# Binding a Bacillaceae DUF1795 domain

The target is a DUF1795 domain-containing protein from Bacillaceae.

Target sequence: MLNKLLLTLTAGLLVLSGCGADAEEKEEQPQKTEQQEEQAKKEDTQQEALYKKGGLVVSEVSGWSVGKEKEDPLTVNFNHQNLKAIASVINTDKSFEQLKNELLNGAGDVEVLKEEDGHFSYHSKHEESIRTDVYITQHDQQTLVLSFLSKTDVYDEVKASIKEFQSAVNLQK

Starting minibinder: SPPPPPSEVGIIIIAQKIAYLEMVLEDLAAKAKDGGDEKAEEKVRLLLRRLRILELMLRLLDENN

Structure prediction before any mutation:
């Protein structure tokens, strides 16, 4: 009986799919591609964001699209060919090691493939065909947890897309 | 009697499990359609049910607060 209360999961999605396609796209003159990369971008921000909410800003990145989102904590899915990303923004005083240990414990029976500063990766001991790479960045009072899921056999092919997405993601106030 | 609410990390873990299931389901669904494999189609339906259960768990955890 919580049809109204599935808003926590569905509302985020419904709002995004609410076809704001009414957005008129005609007020712009085509063909005026000036490269005047003005420093106006310094204050930037803006209109070229693939996603912007709650301190999480993701710039446009080729091949990536926004999926489901949930608030409290803000958690947003993104999709790319053969690759999924989850960006979560939390407020915590836990260290990288504490977060890593909790995430690994929650992942269950896994084999850790890599551990380095700010990054670890693993796959299930029972299903090695999917690997997860987690990157954690802490800035001020916010922590960004980026999780990438890919098939192990195409990881070398999607690594560049992972790095490209990471470069597009920023935390702002 | 009230259990403690899930941590923010717990929510991330559930989101990871959902994405994991979605990736498995996409692969199985593609194979089932390509081969007309009825067993793969049944497995897809079962995994979709698990996915919905995880999504329901997120809603119930929110309601439990």
């Amino acid at each position: 009986m919580l049809n109204k209360l599935l808003l926590t999961l569905t509302a985020g999605l419904l709002v995004l799919s609410g076809c704001g396609a009414d957005a008129e796209e005609k007020e712009e003159q085509p063909q005026k591609t000036e490269q005047q990369e003005e420093q106006a971008k310094k204050e930037d921000t803006q209109q070229e964001a693939l996603y912007k909410k709650g301190g999480l800003v993701v710039s446009e990145v080729s091949g990536w699209s926004v999926g489901k989102e949930k608030e409290d904590p803000l958690t947003v899915n993104f999709n790319h060919q053969n690759l999924k990303a989850i960006a979560s923004v939390i407020n915590t005083d836990k260290s990288f090691e504490q977060l890593k240990n909790e995430l690994l414990n929650g992942a269950g029976d896994v084999e850790v493939l890599k551990e380095e500063d700010g990054h670890f990766s693993y796959h299930s001991k029972h299903e090695e065909s999917i690997r997860t790479d987690v990157y954690i960045t802490q800035h001020d009072q916010q922590t960004l947890v980026l999780s990438f899921l890919s098939k192990t056999d195409v990881y070398d092919e999607v690594k560049a897309s992972i790095k490209e997405f990471q470069s597009a993601v920023n935390l702002q106030k | 009697s009230p259990p403690p609410p899930p941590s923010e990390v717990g929510i991330i873990i559930i989101a990871q499990k959902i994405a994991y299931l979605e990736m498995v389901l996409e692969d199985l669904a593609a194979k089932a359609k390509d081969g007309g494999d009825e067993k793969a189609e049944e497995k897809v339906r079962l995994l979709l049910r698990r996915l919905r259960i995880l999504e329901l768990m997120l809603r119930l955890l929110d309601e439990n607060n």

All structures, and all verdicts on whether a mutation strengthens, weakens or maintains binding, come from computation rather than measurement.

## Candidate 1

The mutations are A15S, M23E and E55D, written A15->S, M23->E and E55->D in the style used below. Binder A15 touches target I86, M23 lies against target L83, K84, I130, L149 and S150, and E55 pairs with target K68. Computed binding goes down, so the starting design remains the baseline. In a different pose, S15 has no steady contact, E23 hydrogen-bonds to target K68 and N79, and D55 pairs with target K70. Charge probably suits the largely nonpolar site of M23 poorly, though no mutation is isolated.

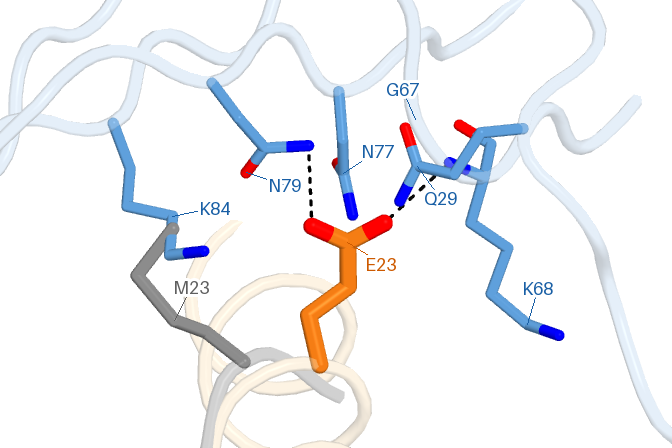
M23->E near target K68, N79 and K84, with the old side chain gray, the new one orange and target residues blue. Only one of the repeated predictions is pictured each time, with dashes for its possible hydrogen bonds; a bond that most other predictions lack is treated as absent in the text.

## Candidate 2

E8->K reverses a charge on the binder's first helix, where the glutamate touches target P73 and I90 and hydrogen-bonds to the N91 backbone. Predicted binding is unchanged, and the baseline stays. Lysine keeps the I90 and N91 contacts, suggesting that charge matters little here.

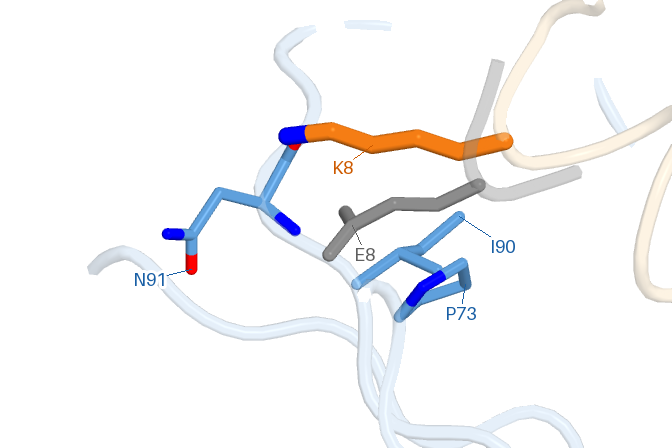
E8->K beside target P73, I90 and N91.

## Candidate 3

E22->Q alters a residue resting on target K84, while D62->Y and E63->I alter tail residues without steady partners. The predicted effect is neutral, and none is kept. The pose shifts: Q22 only grazes K84, Y62 reaches target K70 and E71, and I63 stays free.

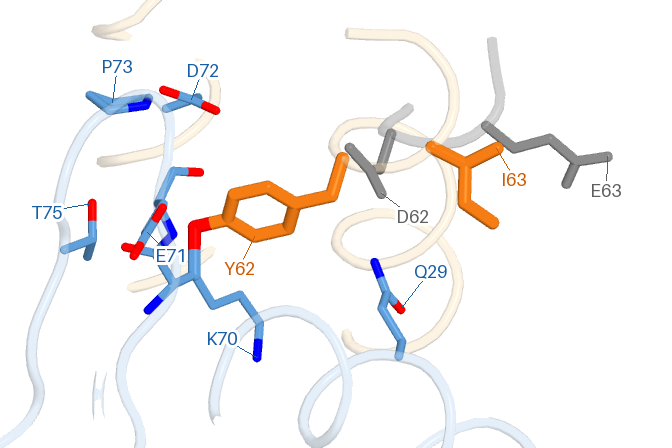
D62->Y and E63->I with target K70, E71 and D72.

## Candidate 4

E8->I places a hydrocarbon where glutamate meets target P73, I90 and N91. Computed binding holds level, leaving the baseline in place. Isoleucine packs against P73 and I90 without the N91 hydrogen bond, which therefore seems dispensable.

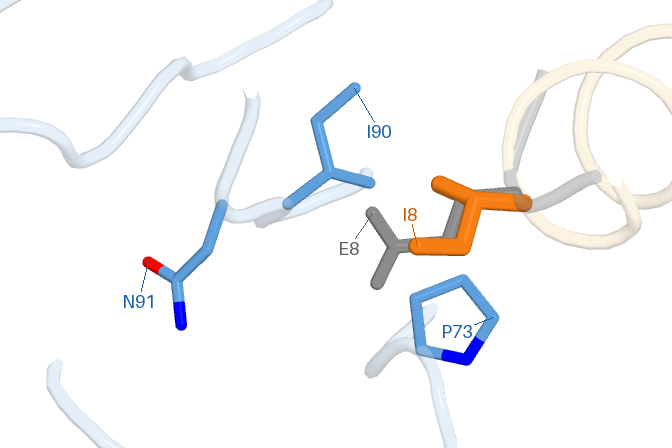
E8->I next to target P73, I90 and N91.

## Candidate 5

A19->S adds a hydroxyl to a residue touching target I86 and L149. The candidate is predicted to bind about as well and is set aside. Serine keeps L149 and trades I86 for a hydrogen bond to target N77, perhaps an even exchange.

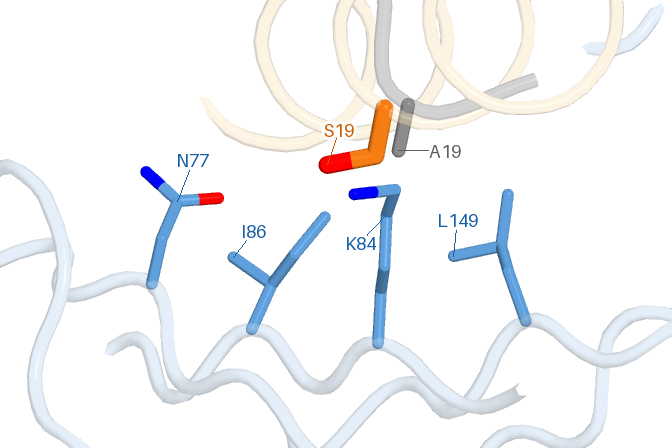
A19->S among target N77, I86 and L149.

## Candidate 6

M23->I replaces the methionine lying on target L83, K84, I130, L149 and S150. This design is predicted to bind more tightly and becomes the baseline. The pose shifts, I23 exchanges L83 for target K151, and binder V24 reaches target I130. A branched, less flexible side chain may fit this patch at a smaller entropic cost.

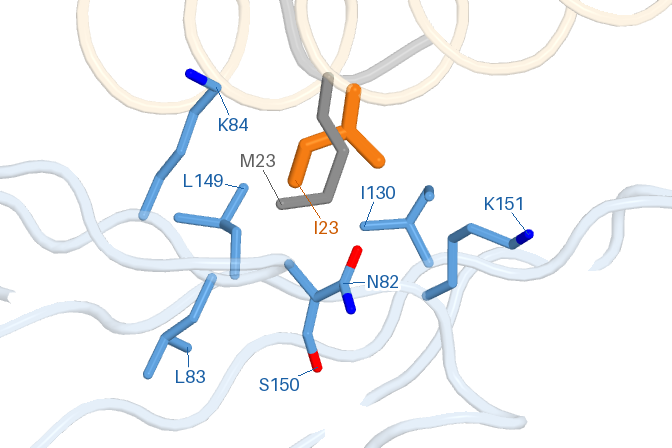
M23->I against target K84, I130, L149 and K151.

## Candidate 7

The mutations are V9->T, Q16->L and R59->D. Binder V9 touches target E102 and L103, Q16 touches target I86 and hydrogen-bonds to S147, and R59 has no steady partner. Predicted binding hardly moves, so the baseline stands. T9 hydrogen-bonds to E102, L16 packs against target I86 and L149, and D59 remains free. These contacts may offset the lost S147 bond.

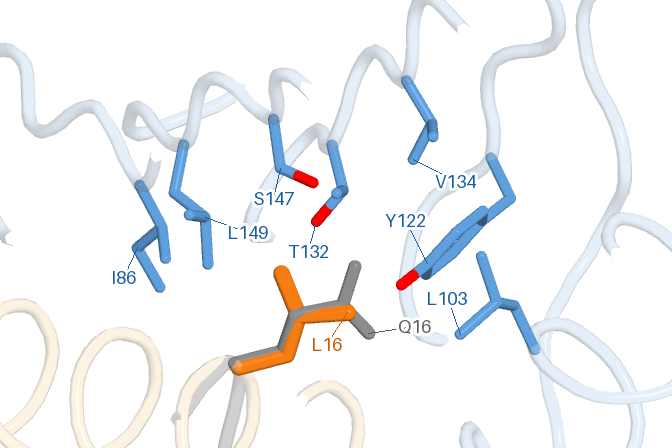
Q16->L near target I86, S147 and L149.

## Candidate 8

I13->V trims a residue on target L103 and G106, Y20->A removes a ring on target S124 and I130, and D62->K reverses a charge paired with target K70. The predicted effect is negligible, and the baseline is retained. In a shifted pose, V13 keeps its partners, A20 still touches I130, and K62 hydrogen-bonds to the target E71 backbone. The ring appears unnecessary.

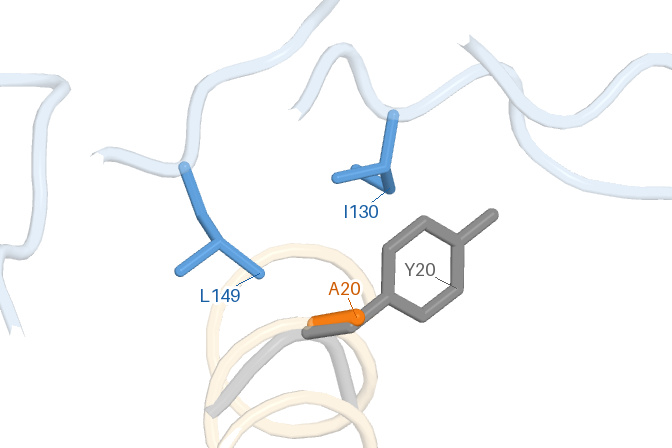
Y20->A facing target I130 and L149.

## Candidate 9

This candidate carries V9->M, K17->S and I23->Y. Binder V9 touches target E102 and L103, K17 hydrogen-bonds to the target G106 backbone, and I23 occupies the patch around target I130 and L149. It is predicted to bind more weakly and is dropped. The pose differs, with M9 also reaching target L99, Y23 extending to target N82, and S17 unpartnered. Either the bulky ring or the lost lysine bond could outweigh the added contacts.

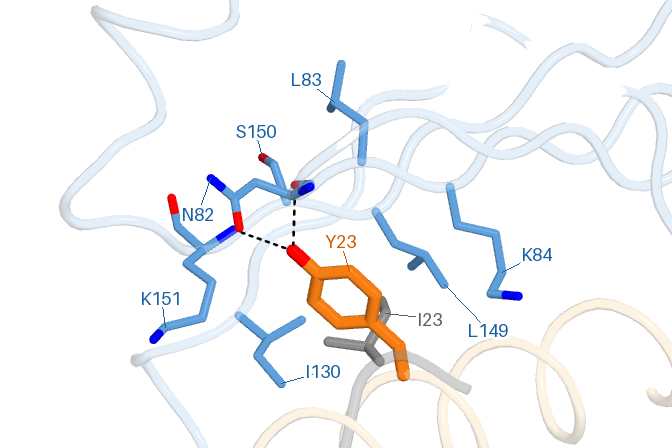
I23->Y with target N82, I130, L149 and K151.

## Candidate 10

K43->R changes a second-helix residue with no steady target contact. Computed binding stays much the same, as does the baseline. The pose shifts and arginine forms a salt bridge with target E128, which may be too exposed to water to contribute much.

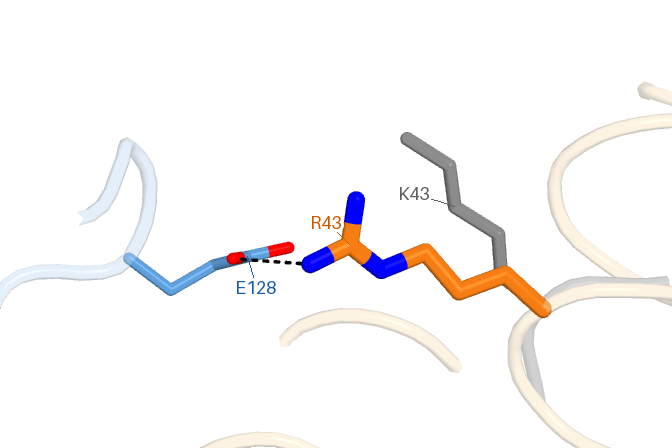
K43->R beside target E128.

## Candidate 11

E8->Y, I23->E and E55->G replace, respectively, the binder's contacts with target P73, I90 and N91, its packing around target I130 and L149, and its salt bridge to target K68. The predicted effect is strongly negative, and all are discarded. Y8 only brushes I90, G55 has no partner, and E23 moves to target K68, N77 and N79 in a different pose. This echoes candidate 1 and casts suspicion on glutamate at 23, although both candidates also alter E55.

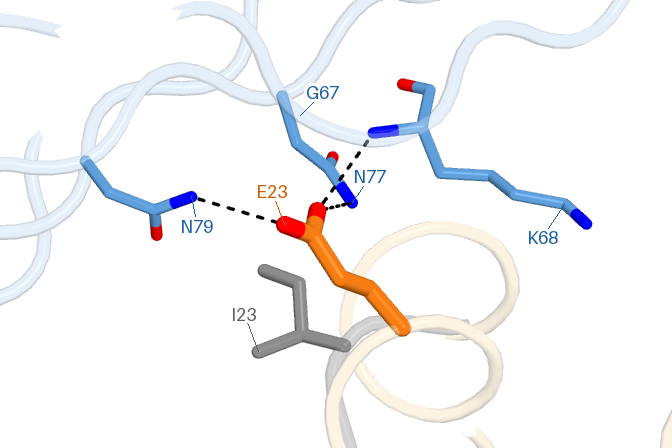
I23->E near target K68, N77 and N79.

## Candidate 12

A15->K, A19->T and Y20->A come together. Beforehand, binder A15 touches target I86, A19 touches target K84 and L149, and Y20 touches target S124 and I130. Computed binding goes up, making this the baseline. K15 lies on target T75, both K15 and T19 hydrogen-bond to target N77, and A20 retains I130. Threonine also packs against K84, I86 and L149, so its paired hydroxyl and methyl may suit this polar–nonpolar boundary, but the credit cannot be divided.

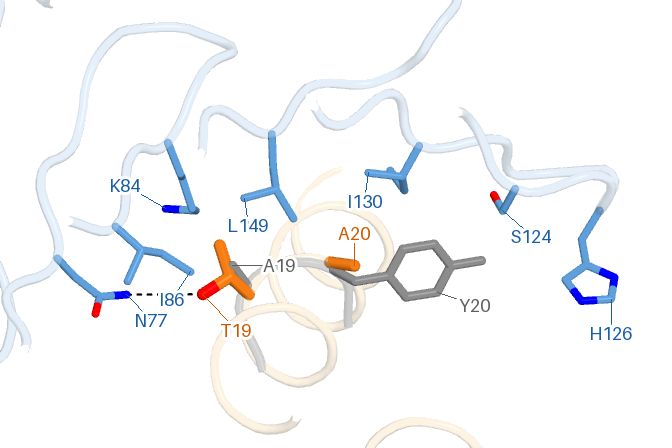
A19->T and Y20->A with target N77, I86, I130 and L149.

## Candidate 13

E63->P changes a tail residue that has no steady target partner. No real change in binding is predicted, and the mutation is not kept. Proline is equally detached, which plausibly explains the indifference.

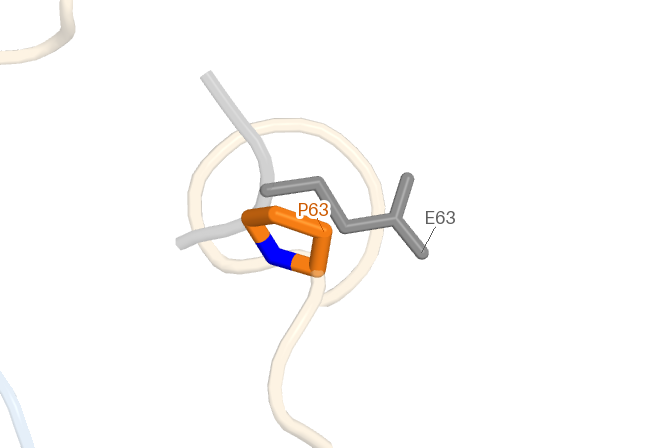
E63->P, with no target residue close enough to draw.

## Candidate 14

The mutations are E8->I, A20->K and I23->A. Binder E8 touches target P73 and I90, A20 touches target I130, and I23 touches target K84, I130 and L149. The design is predicted to bind far worse and is abandoned. The pose shifts, I8 keeps its partners, K20 touches I130 and L149, and A23 retains only K84. Since E8->I alone was neutral earlier, lost packing at 23 or the new charge at 20 is the likelier cause.

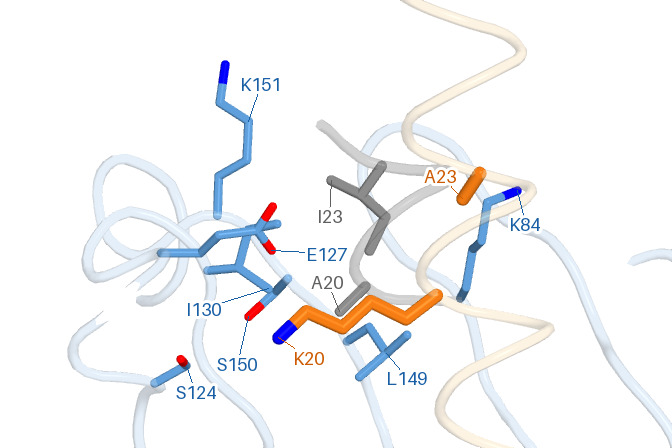
I23->A and A20->K near target K84, I130 and L149.

## Candidate 15

I13->V shortens the residue on target L103 and G106, K43->R replaces one grazing target E128, and L61->S replaces one without steady contact. The predicted effect is positive, and this becomes the baseline. V13 keeps its partners, while R43 only skims target N3 and S61 target K68, E69 and K70. As the pose shifts, binder K17 gains a hydrogen bond to the target A107 backbone and binder E22 pairs with K68. That resettling may explain the gain, as the mutated residues' own contacts do not.

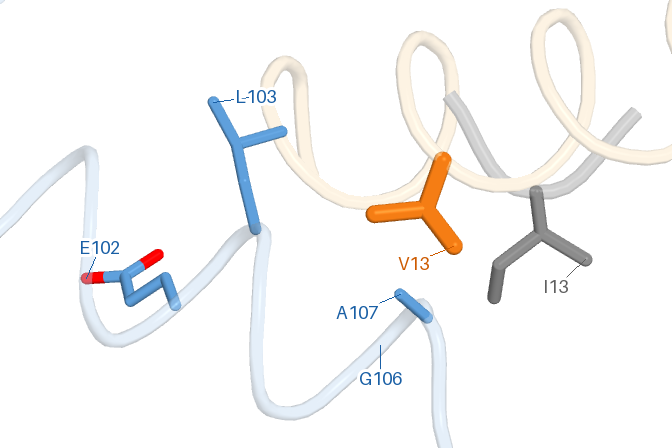
I13->V beside target L103, G106 and A107.

## Candidate 16

L58->Y enlarges a second-helix residue currently without a steady partner. Predicted binding is essentially unaltered, so the baseline holds. Tyrosine hydrogen-bonds to the backbone of target S17, apparently to little benefit.

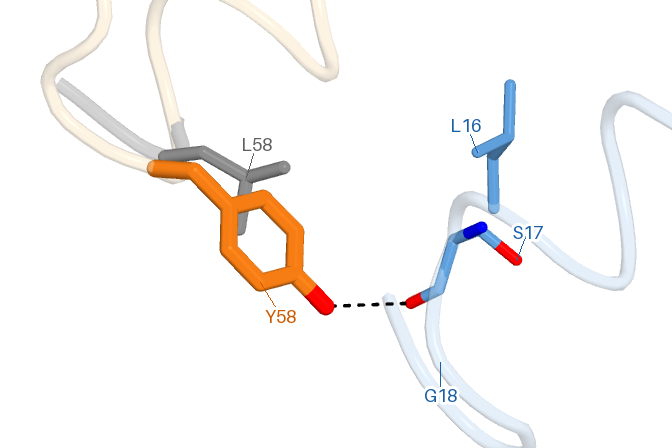
L58->Y near target L16, S17 and G18.

## Candidate 17

L21->V, L47->H and N64->D are combined. Binder L21 touches target L9, L47 grazes target L6 and T10, and N64 is free. Computed binding remains comparable, and none is adopted. In a shifted pose, V21 keeps L9, H47 rests on L6, and D64 stays unpartnered, suggesting tolerant positions.

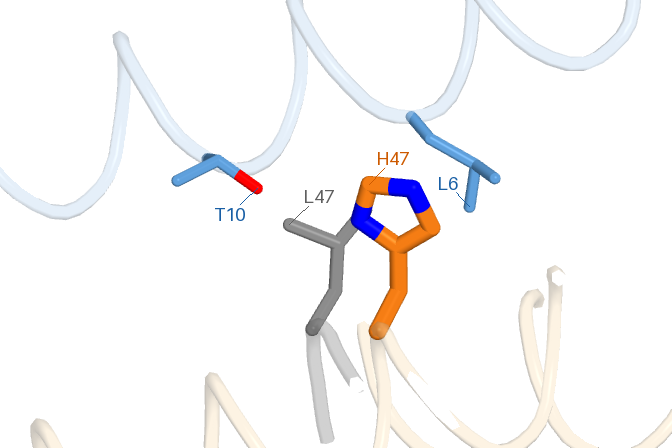
L47->H with target L6 and T10.

## Candidate 18

Q16->L, now alone, replaces an amide that hydrogen-bonds to target Y122 and S147. The candidate is predicted to bind much more weakly, and the baseline stays. Leucine touches only target L149, the pose shifts, and binder T19 and K17 lose their bonds to target N77 and A107. The same mutation was tolerated in candidate 7, but with companion mutations and on a baseline lacking the Y122 bond. Glutamine's importance thus seems to depend on its setting.

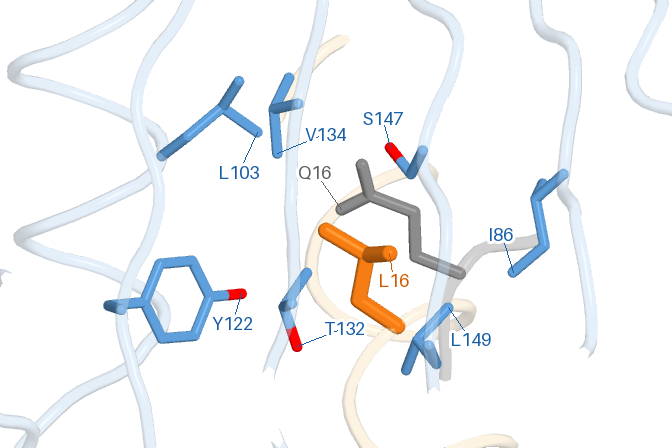
Q16->L among target Y122, S147 and L149.

## What the target wants

The best design is candidate 15, predicted to bind far better than the start, with a confidently modelled interface. It carries I13->V, A15->K, A19->T, Y20->A, M23->I, K43->R and L61->S.

Final sequence: SPPPPPSEVGIIVIKQKITALEIVLEDLAAKAKDGGDEKAEERVRLLLRRLRILELMLRLSDENN

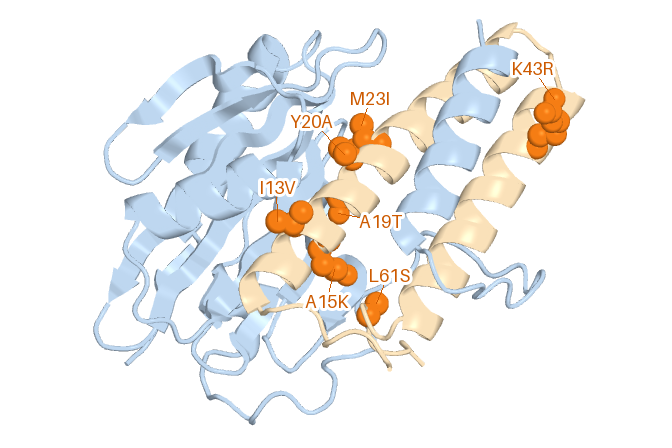
The final complex, with the target pale blue, the binder pale orange and side chains that differ from the start as orange spheres.

The predictions favor an interface carried by the binder's first helix. At one end, aliphatic V9, I12 and V13 gather around target L103, while I11 rests on target K70 and P73. At the other, position 23 favors a medium-sized, branched hydrophobe against target I130 and L149, and alanine suffices at 20.

Between these patches, the predictions favor polar side chains: glutamine at 16 for target Y122 and S147, and, less certainly, threonine at 19 for target N77 and lysine at 17 for the target backbone at G106 and A107. Lysine at 15 accompanies a predicted gain but is never tested alone.

Binder position 8 accepts glutamate, lysine or isoleucine, and added contacts from the second helix or tail do little for computed binding by themselves. The predictions argue against leucine at 16 once the Y122 bond is present. They also discourage glutamate, tyrosine and alanine at 23, though each appears only alongside other mutations.